The target is a phosphoesterase from Bacillaceae.

Target sequence: MNILVISDSHGWTDQLKAIISRHEHEVDQVIHVGDSELPEHAPELAGVNVVAGNCDVFSSFPNELECQWEGTTAYIAHGHHHGVKQTLAKLIDRAKEKGARIAIYGHSHIARAEEQDGVILINPGSVRLPKQYPEGTYCCLTIGNEHVDINYWTTAGKKATDLDKHFTL

Starting binder sequence: MIKEIIEAFEDGSVYAFAINEKGDTAVLEYKDDEITMEINGETKDVPYPVEFFEDSEDAVLVFRVFIRHYLGQ

Predicted structure:
């Protein structure tokens, strides 16, 4: 199962459309992890599962989502309510409450995938305002019964393989 | 055209001001774990609770969202 994960696009529209169009024939689901700064009915978000970030103050996107991928539970939240710039502890606790093996977050603008306390933690980075990477990023997840592959891309569509990660479920 | 001044201080507080060509104004003050947002002198609700602000950048981003919405950018 293949999932496109995008976050922190901060009002960009053409770039968001380009990313989705680039992968739409390859992925089963598209997720935006918050701070889109677009209205609920924006055509760029049609068919996209969206959570609210701290900058989505004039929209009514849900604050969190749960997904079932190949029998694996994923918890999805922007992370601004979890203090993710300081620690992942609250995000991990919330994911465990949901029985989630995977937690997807944004907010920090730092592209990173890691495992802590039995939770695979995935941040796709920021499309527009990257931190600790020279270019904006997003990622594609490949989820099977026993593995998760996270493949990073730059906003412009180049592979960012130095960020890629693989985890055993 | 929007003119703005944003000052972020070493203690993590923020003062931000913006004005457009019509004379509409926006003022944000983030200090002492409190936030106020005013548009044309009227206090606006900030639906992002201040206890979730982790740094001054969070306040600056909220200010820019408000000026885009109310001052037209």

Nothing here has been tested in an assay; all structures and effects on binding are a model's predictions.

Binder L61, in the first helix, rests against target C55. What does the substitution L61I do?

Prediction: The mutant is predicted to be neutral. The binder shifts, and I61 only grazes target N54 and C55. Binder E54 trades hydrogen bonds to the target backbone for a salt bridge with target K85, so gains and losses may cancel. The starting design remains the template, the best design so far, from which each mutant is made.

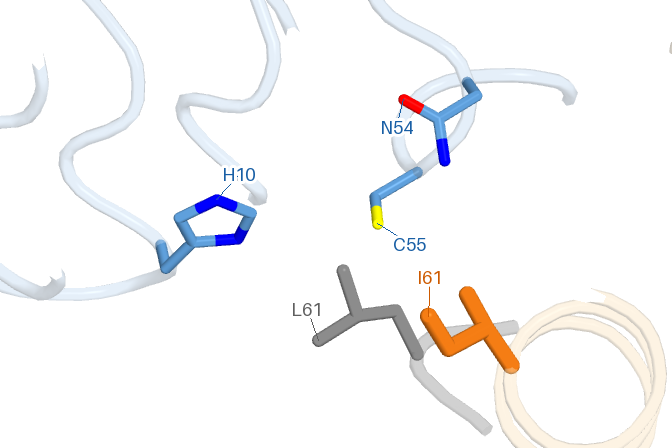
L61I beside target H10, N54 and C55, with the old side chain in gray, the new one in orange and target residues in blue. Throughout, dashed lines are the polar contacts of just the one model drawn; the discussion ignores those that don't recur across predictions.

In the same helix, binder D58 forms a salt bridge with target K85. How does D58N fare?

Prediction: It is predicted to diminish binding and is dropped. The model cannot place this mutant reliably on the target. Asparagine is about the size of aspartate but uncharged, which suggests that the negative charge matters here.

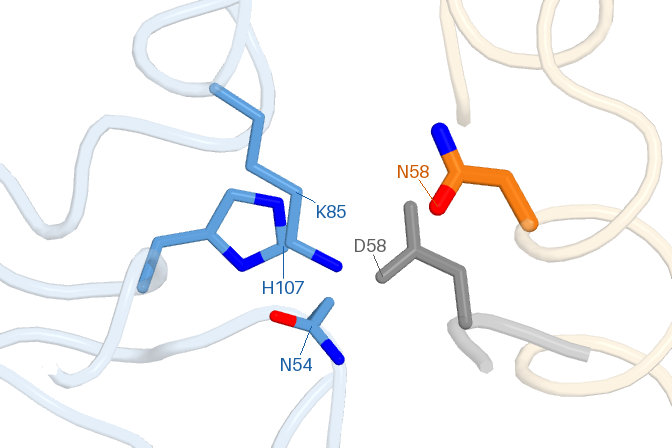
D58N with target N54, K85 and H107.

Toward the end of the helix, binder Y70 lies against target F58. What follows from Y70V?

Prediction: The mutant comes out far ahead in the prediction and becomes the template. V70 has no lasting contact with the target. Binder Y48 leaves target H80 and hydrogen-bonds to the backbone of target N54, while binder Y48 and F66 replace P47 against target V57. Any benefit may come from this rearrangement more than from valine itself.

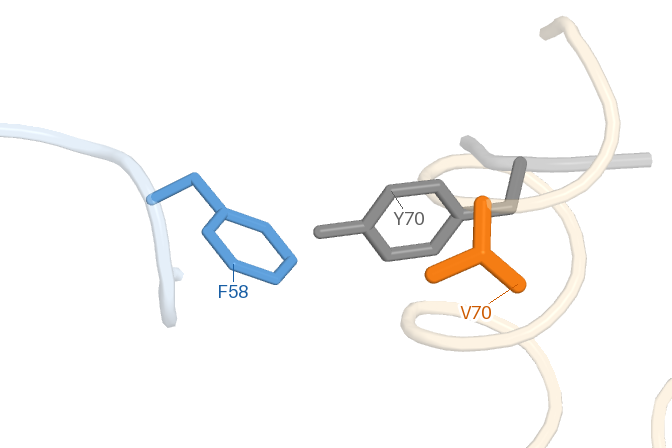
Y70V with target F58.

Binder E54, in a loop, touches target G83 and K85 and hydrogen-bonds to target H107 and the K85 backbone. What is the effect of E54W?

Prediction: The substitution is predicted to be deleterious and is not kept. W54 finds no stable partner, and binder D55 fits less closely against target K85. A bulky indole probably cannot stand in for a carboxylate that accepts hydrogen bonds.

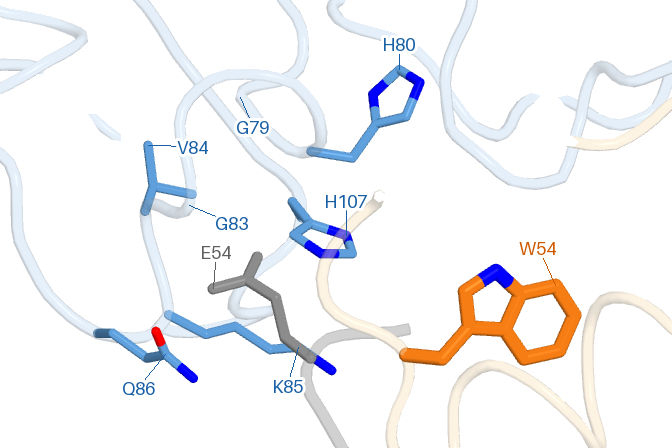
E54W with target G83, K85, Q86, H107 and nearby residues.

Binder loop residue D55 forms a salt bridge with target K85, while L61 now brushes target H10, C55, H109 and L129. What happens with D55N and L61K together?

Prediction: This mutant is far less likely to bind, by the model, and the template stands. No dependable bound arrangement emerges. Removing an acid and adding a base may weaken attraction to the target's lysines, but neither substitution is tested alone.

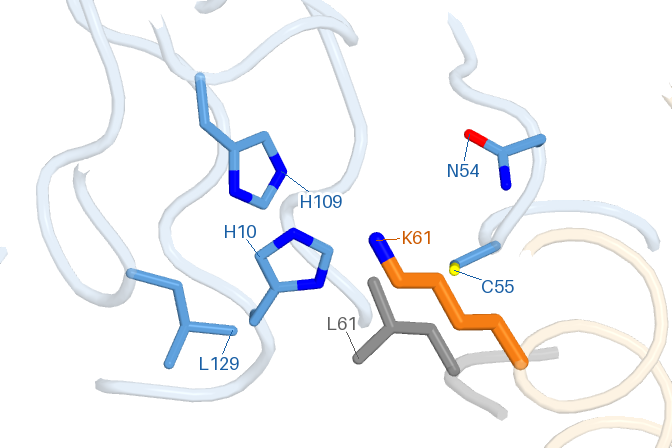
L61K with target H10, N54, C55, H109 and L129.

On the binder helix, V65 contacts target E37, C55 and F58, and H69 also leans on F58. How does a mutant with V65P and H69M compare?

Prediction: It falls far behind in the prediction and is discarded. M69 still meets target F58, but P65 exchanges valine's partners for target V57. Proline lacks a backbone NH and may distort the helix, though M69 could share the blame.

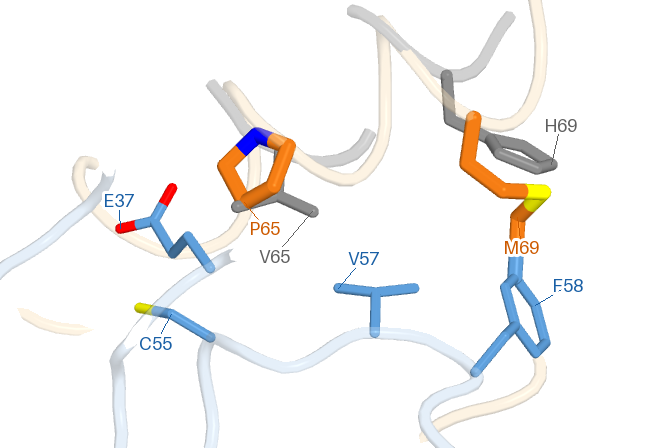
V65P and H69M with target E37, C55, V57 and F58.

Binder V62, also helical, lightly contacts target N54, C55 and V57, and H69 sits against target F58. What do V62I and H69V do?

Prediction: The pair is predicted to diminish binding sharply, so the template is unchanged. Both new residues keep the old partners, but binder E54 loses target G83 and its hydrogen bond to the target K85 backbone. The helix substitutions may unsettle the loop, and either could be responsible.

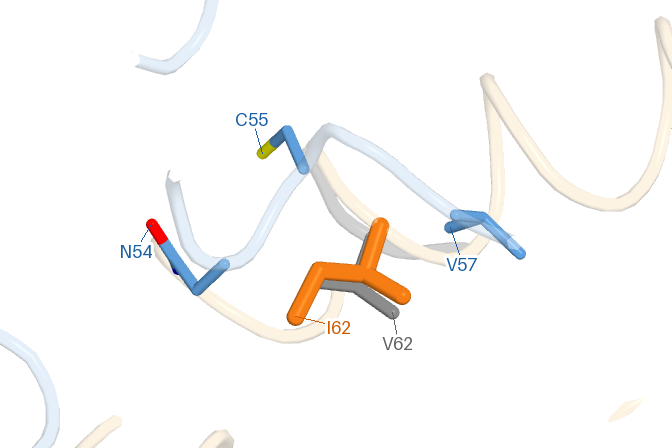
V62I with target N54, C55 and V57.

Early in the helix, binder E57 makes a salt bridge with target K131. What comes of E57D?

Prediction: The modelled effect is neutral, and the template keeps E57. The shorter D57 still pairs with target K131, suggesting that either acid has enough reach.

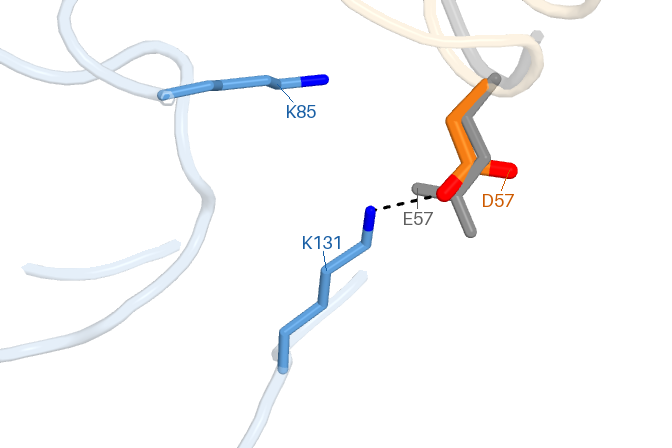
E57D with target K85 and K131.

Binder Y15, in the second strand, makes no persistent target contact, while loop residue F52 rests on target H81. How do Y15F and F52Y fare together?

Prediction: They are predicted to boost binding, and both enter the template. F15 stays off the interface, and Y52 remains against target H81. Binder Y48 and V62 settle against target N54, although Y48 loses its hydrogen bond there and binder V65 leaves target E37. One ring loses a hydroxyl and the other gains one, but the contacts do not reveal which matters.

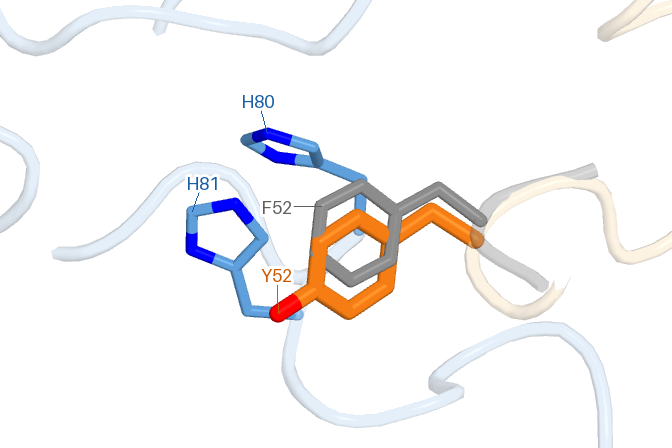
F52Y with target H80 and H81.

In this template, binder E57 still pairs with target K131. What does E57N do?

Prediction: It is predicted to be strongly deleterious and is rejected. N57 only skims target K131, and binder Y48 and V62 draw away from target N54. Since the similarly sized aspartate is tolerated, the missing charge is the likely cause.

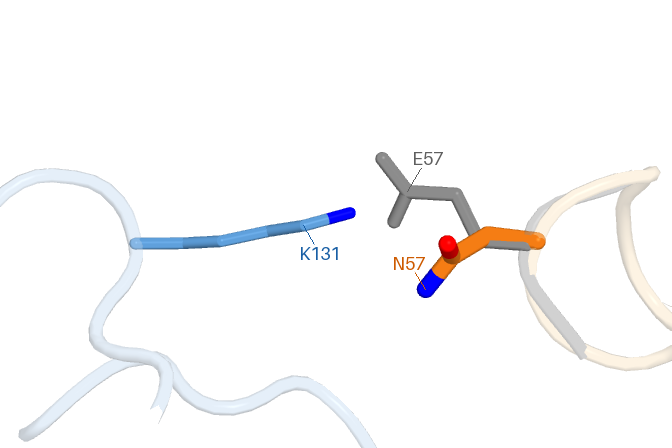
E57N with target K131.

Binder V65 nestles against target C55 and F58. What is the result of V65L?

Prediction: By the model, the mutant is much less likely to bind, so valine stays. L65 keeps both partners and adds target V57, so the contacts do not explain the loss. Perhaps the longer leucine fits this spot less comfortably.

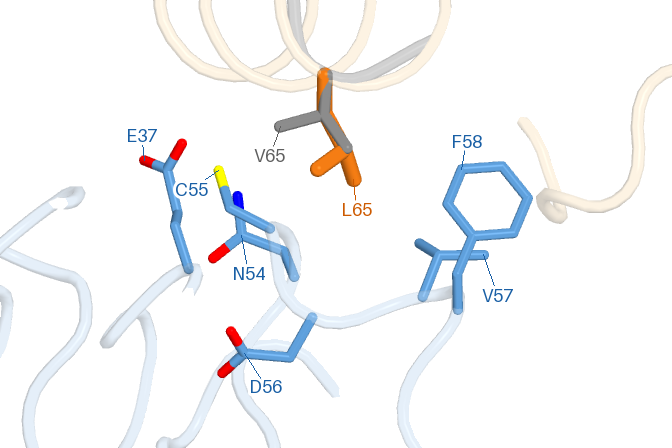
V65L with target C55, V57, F58 and their neighbors.

Binder loop residue P47 grazes target V57, and D58 holds its salt bridge with target K85. What happens with P47F and D58A?

Prediction: The mutant comes out far behind in the prediction and is set aside. F47 has no regular target partner, and A58 merely brushes target N54 and K85. Binder E51 and Y52 gain contacts, but E54 loses its hydrogen bonds to the target backbone. As with D58N, lost charge is a plausible cause, although P47F may contribute.

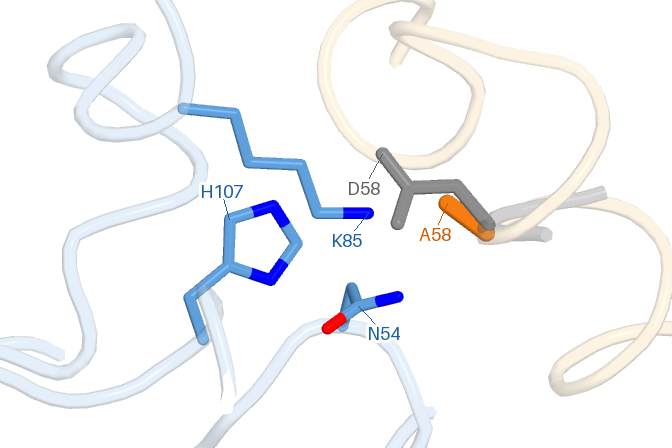
D58A with target N54, K85 and H107.

Binder E54 lies along target G83 and K85, hydrogen-bonding to target H107 and the backbone of K85 and Q86. How does E54P compare?

Prediction: It is predicted to diminish binding greatly, and E54 is retained. P54 makes only faint contact with target H107. Binder E51 and Y52 form new hydrogen bonds to target H81 and N54, respectively, apparently without making up the loss. Like tryptophan, proline lacks the carboxylate that seems to anchor this loop.

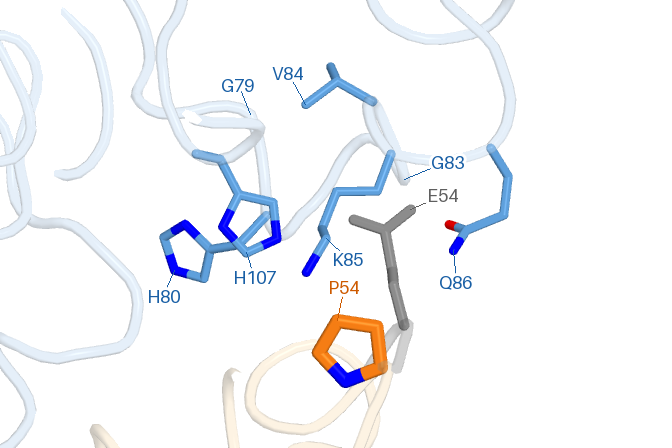
E54P with target G83, K85, Q86, H107 and nearby residues.

Binder Y52 contacts target H81, and L61 contacts target C55. What do Y52D and L61K bring?

Prediction: Together they are predicted to be neutral, leaving the template as it is. D52 stays against target H81 and adds a hydrogen bond to it, while K61 touches target H10 and C55, plausibly through its hydrocarbon stem. This casts suspicion on D55N in the earlier L61K mutant, though here D52 might offset a cost of the lysine.

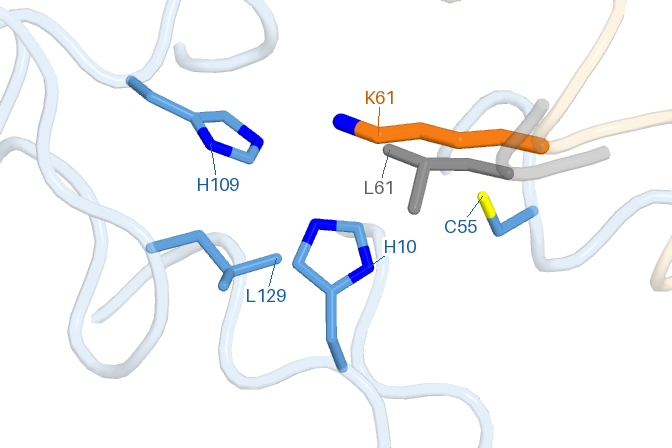
L61K with target H10, C55, H109 and L129.

Binder V70, near the end of the helix, has no consistent contact with the target. What is the effect of V70Y?

Prediction: The substitution is predicted to be beneficial, and this mutant becomes the template. Y70 just reaches target F58, and binder P47 now lies against that ring too. The earlier preference for valine is reversed, which suggests that position 70 depends on its background, now containing F15 and Y52.

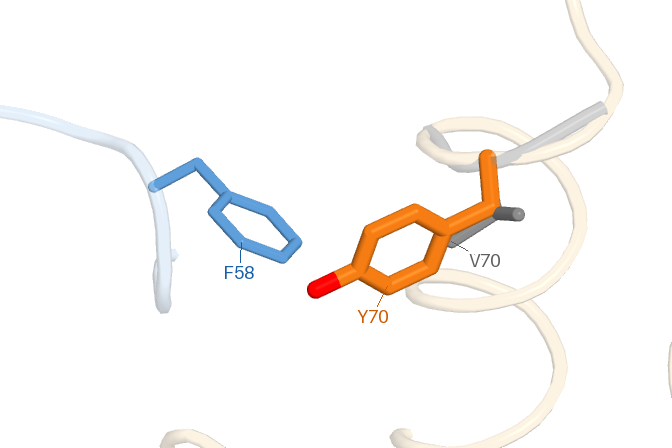
V70Y with target F58.

This template is the best design overall. It differs from the start only by Y15F and F52Y, yet comes out far ahead of it in the prediction, with a confidently modelled interface.

Final binder sequence: MIKEIIEAFEDGSVFAFAINEKGDTAVLEYKDDEITMEINGETKDVPYPVEYFEDSEDAVLVFRVFIRHYLGQ

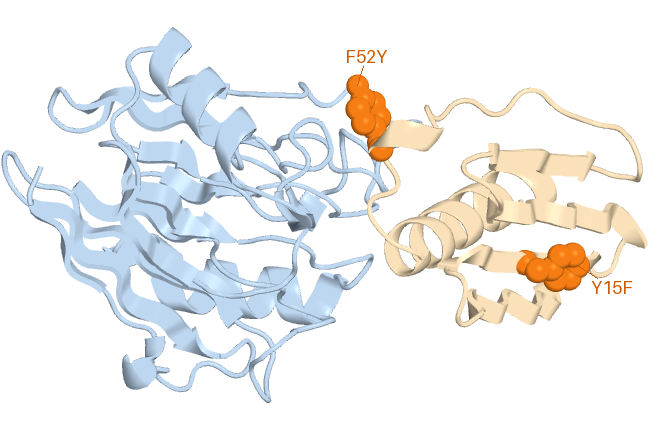
The final complex, with the target in pale blue, the binder in pale orange and side chains that differ from the start as orange spheres.

Against this target, the predictions favor a binder with an acidic patch beside a largely hydrophobic one. Glutamate at binder position 54 hydrogen-bonds to target H107 and the backbone of K85 and Q86. Aspartates at binder positions 55 and 58 pair with target K85, and either acid at 57 pairs with target K131.

On the hydrophobic side, the model favors a compact valine at binder position 65, against target C55 and F58. Around it, binder P47, Y48, L61, V62, F66 and H69 cover target N54, C55, V57 and F58, with position 61 tolerating some variation. Binder Y52, facing target H81, is favored in combination with F15, and in that background tyrosine is preferred to valine at 70.

The predictions argue against neutralizing the acids or enlarging V65 to leucine. On the weaker evidence of paired substitutions, they also discourage putting proline in the helix or replacing H69.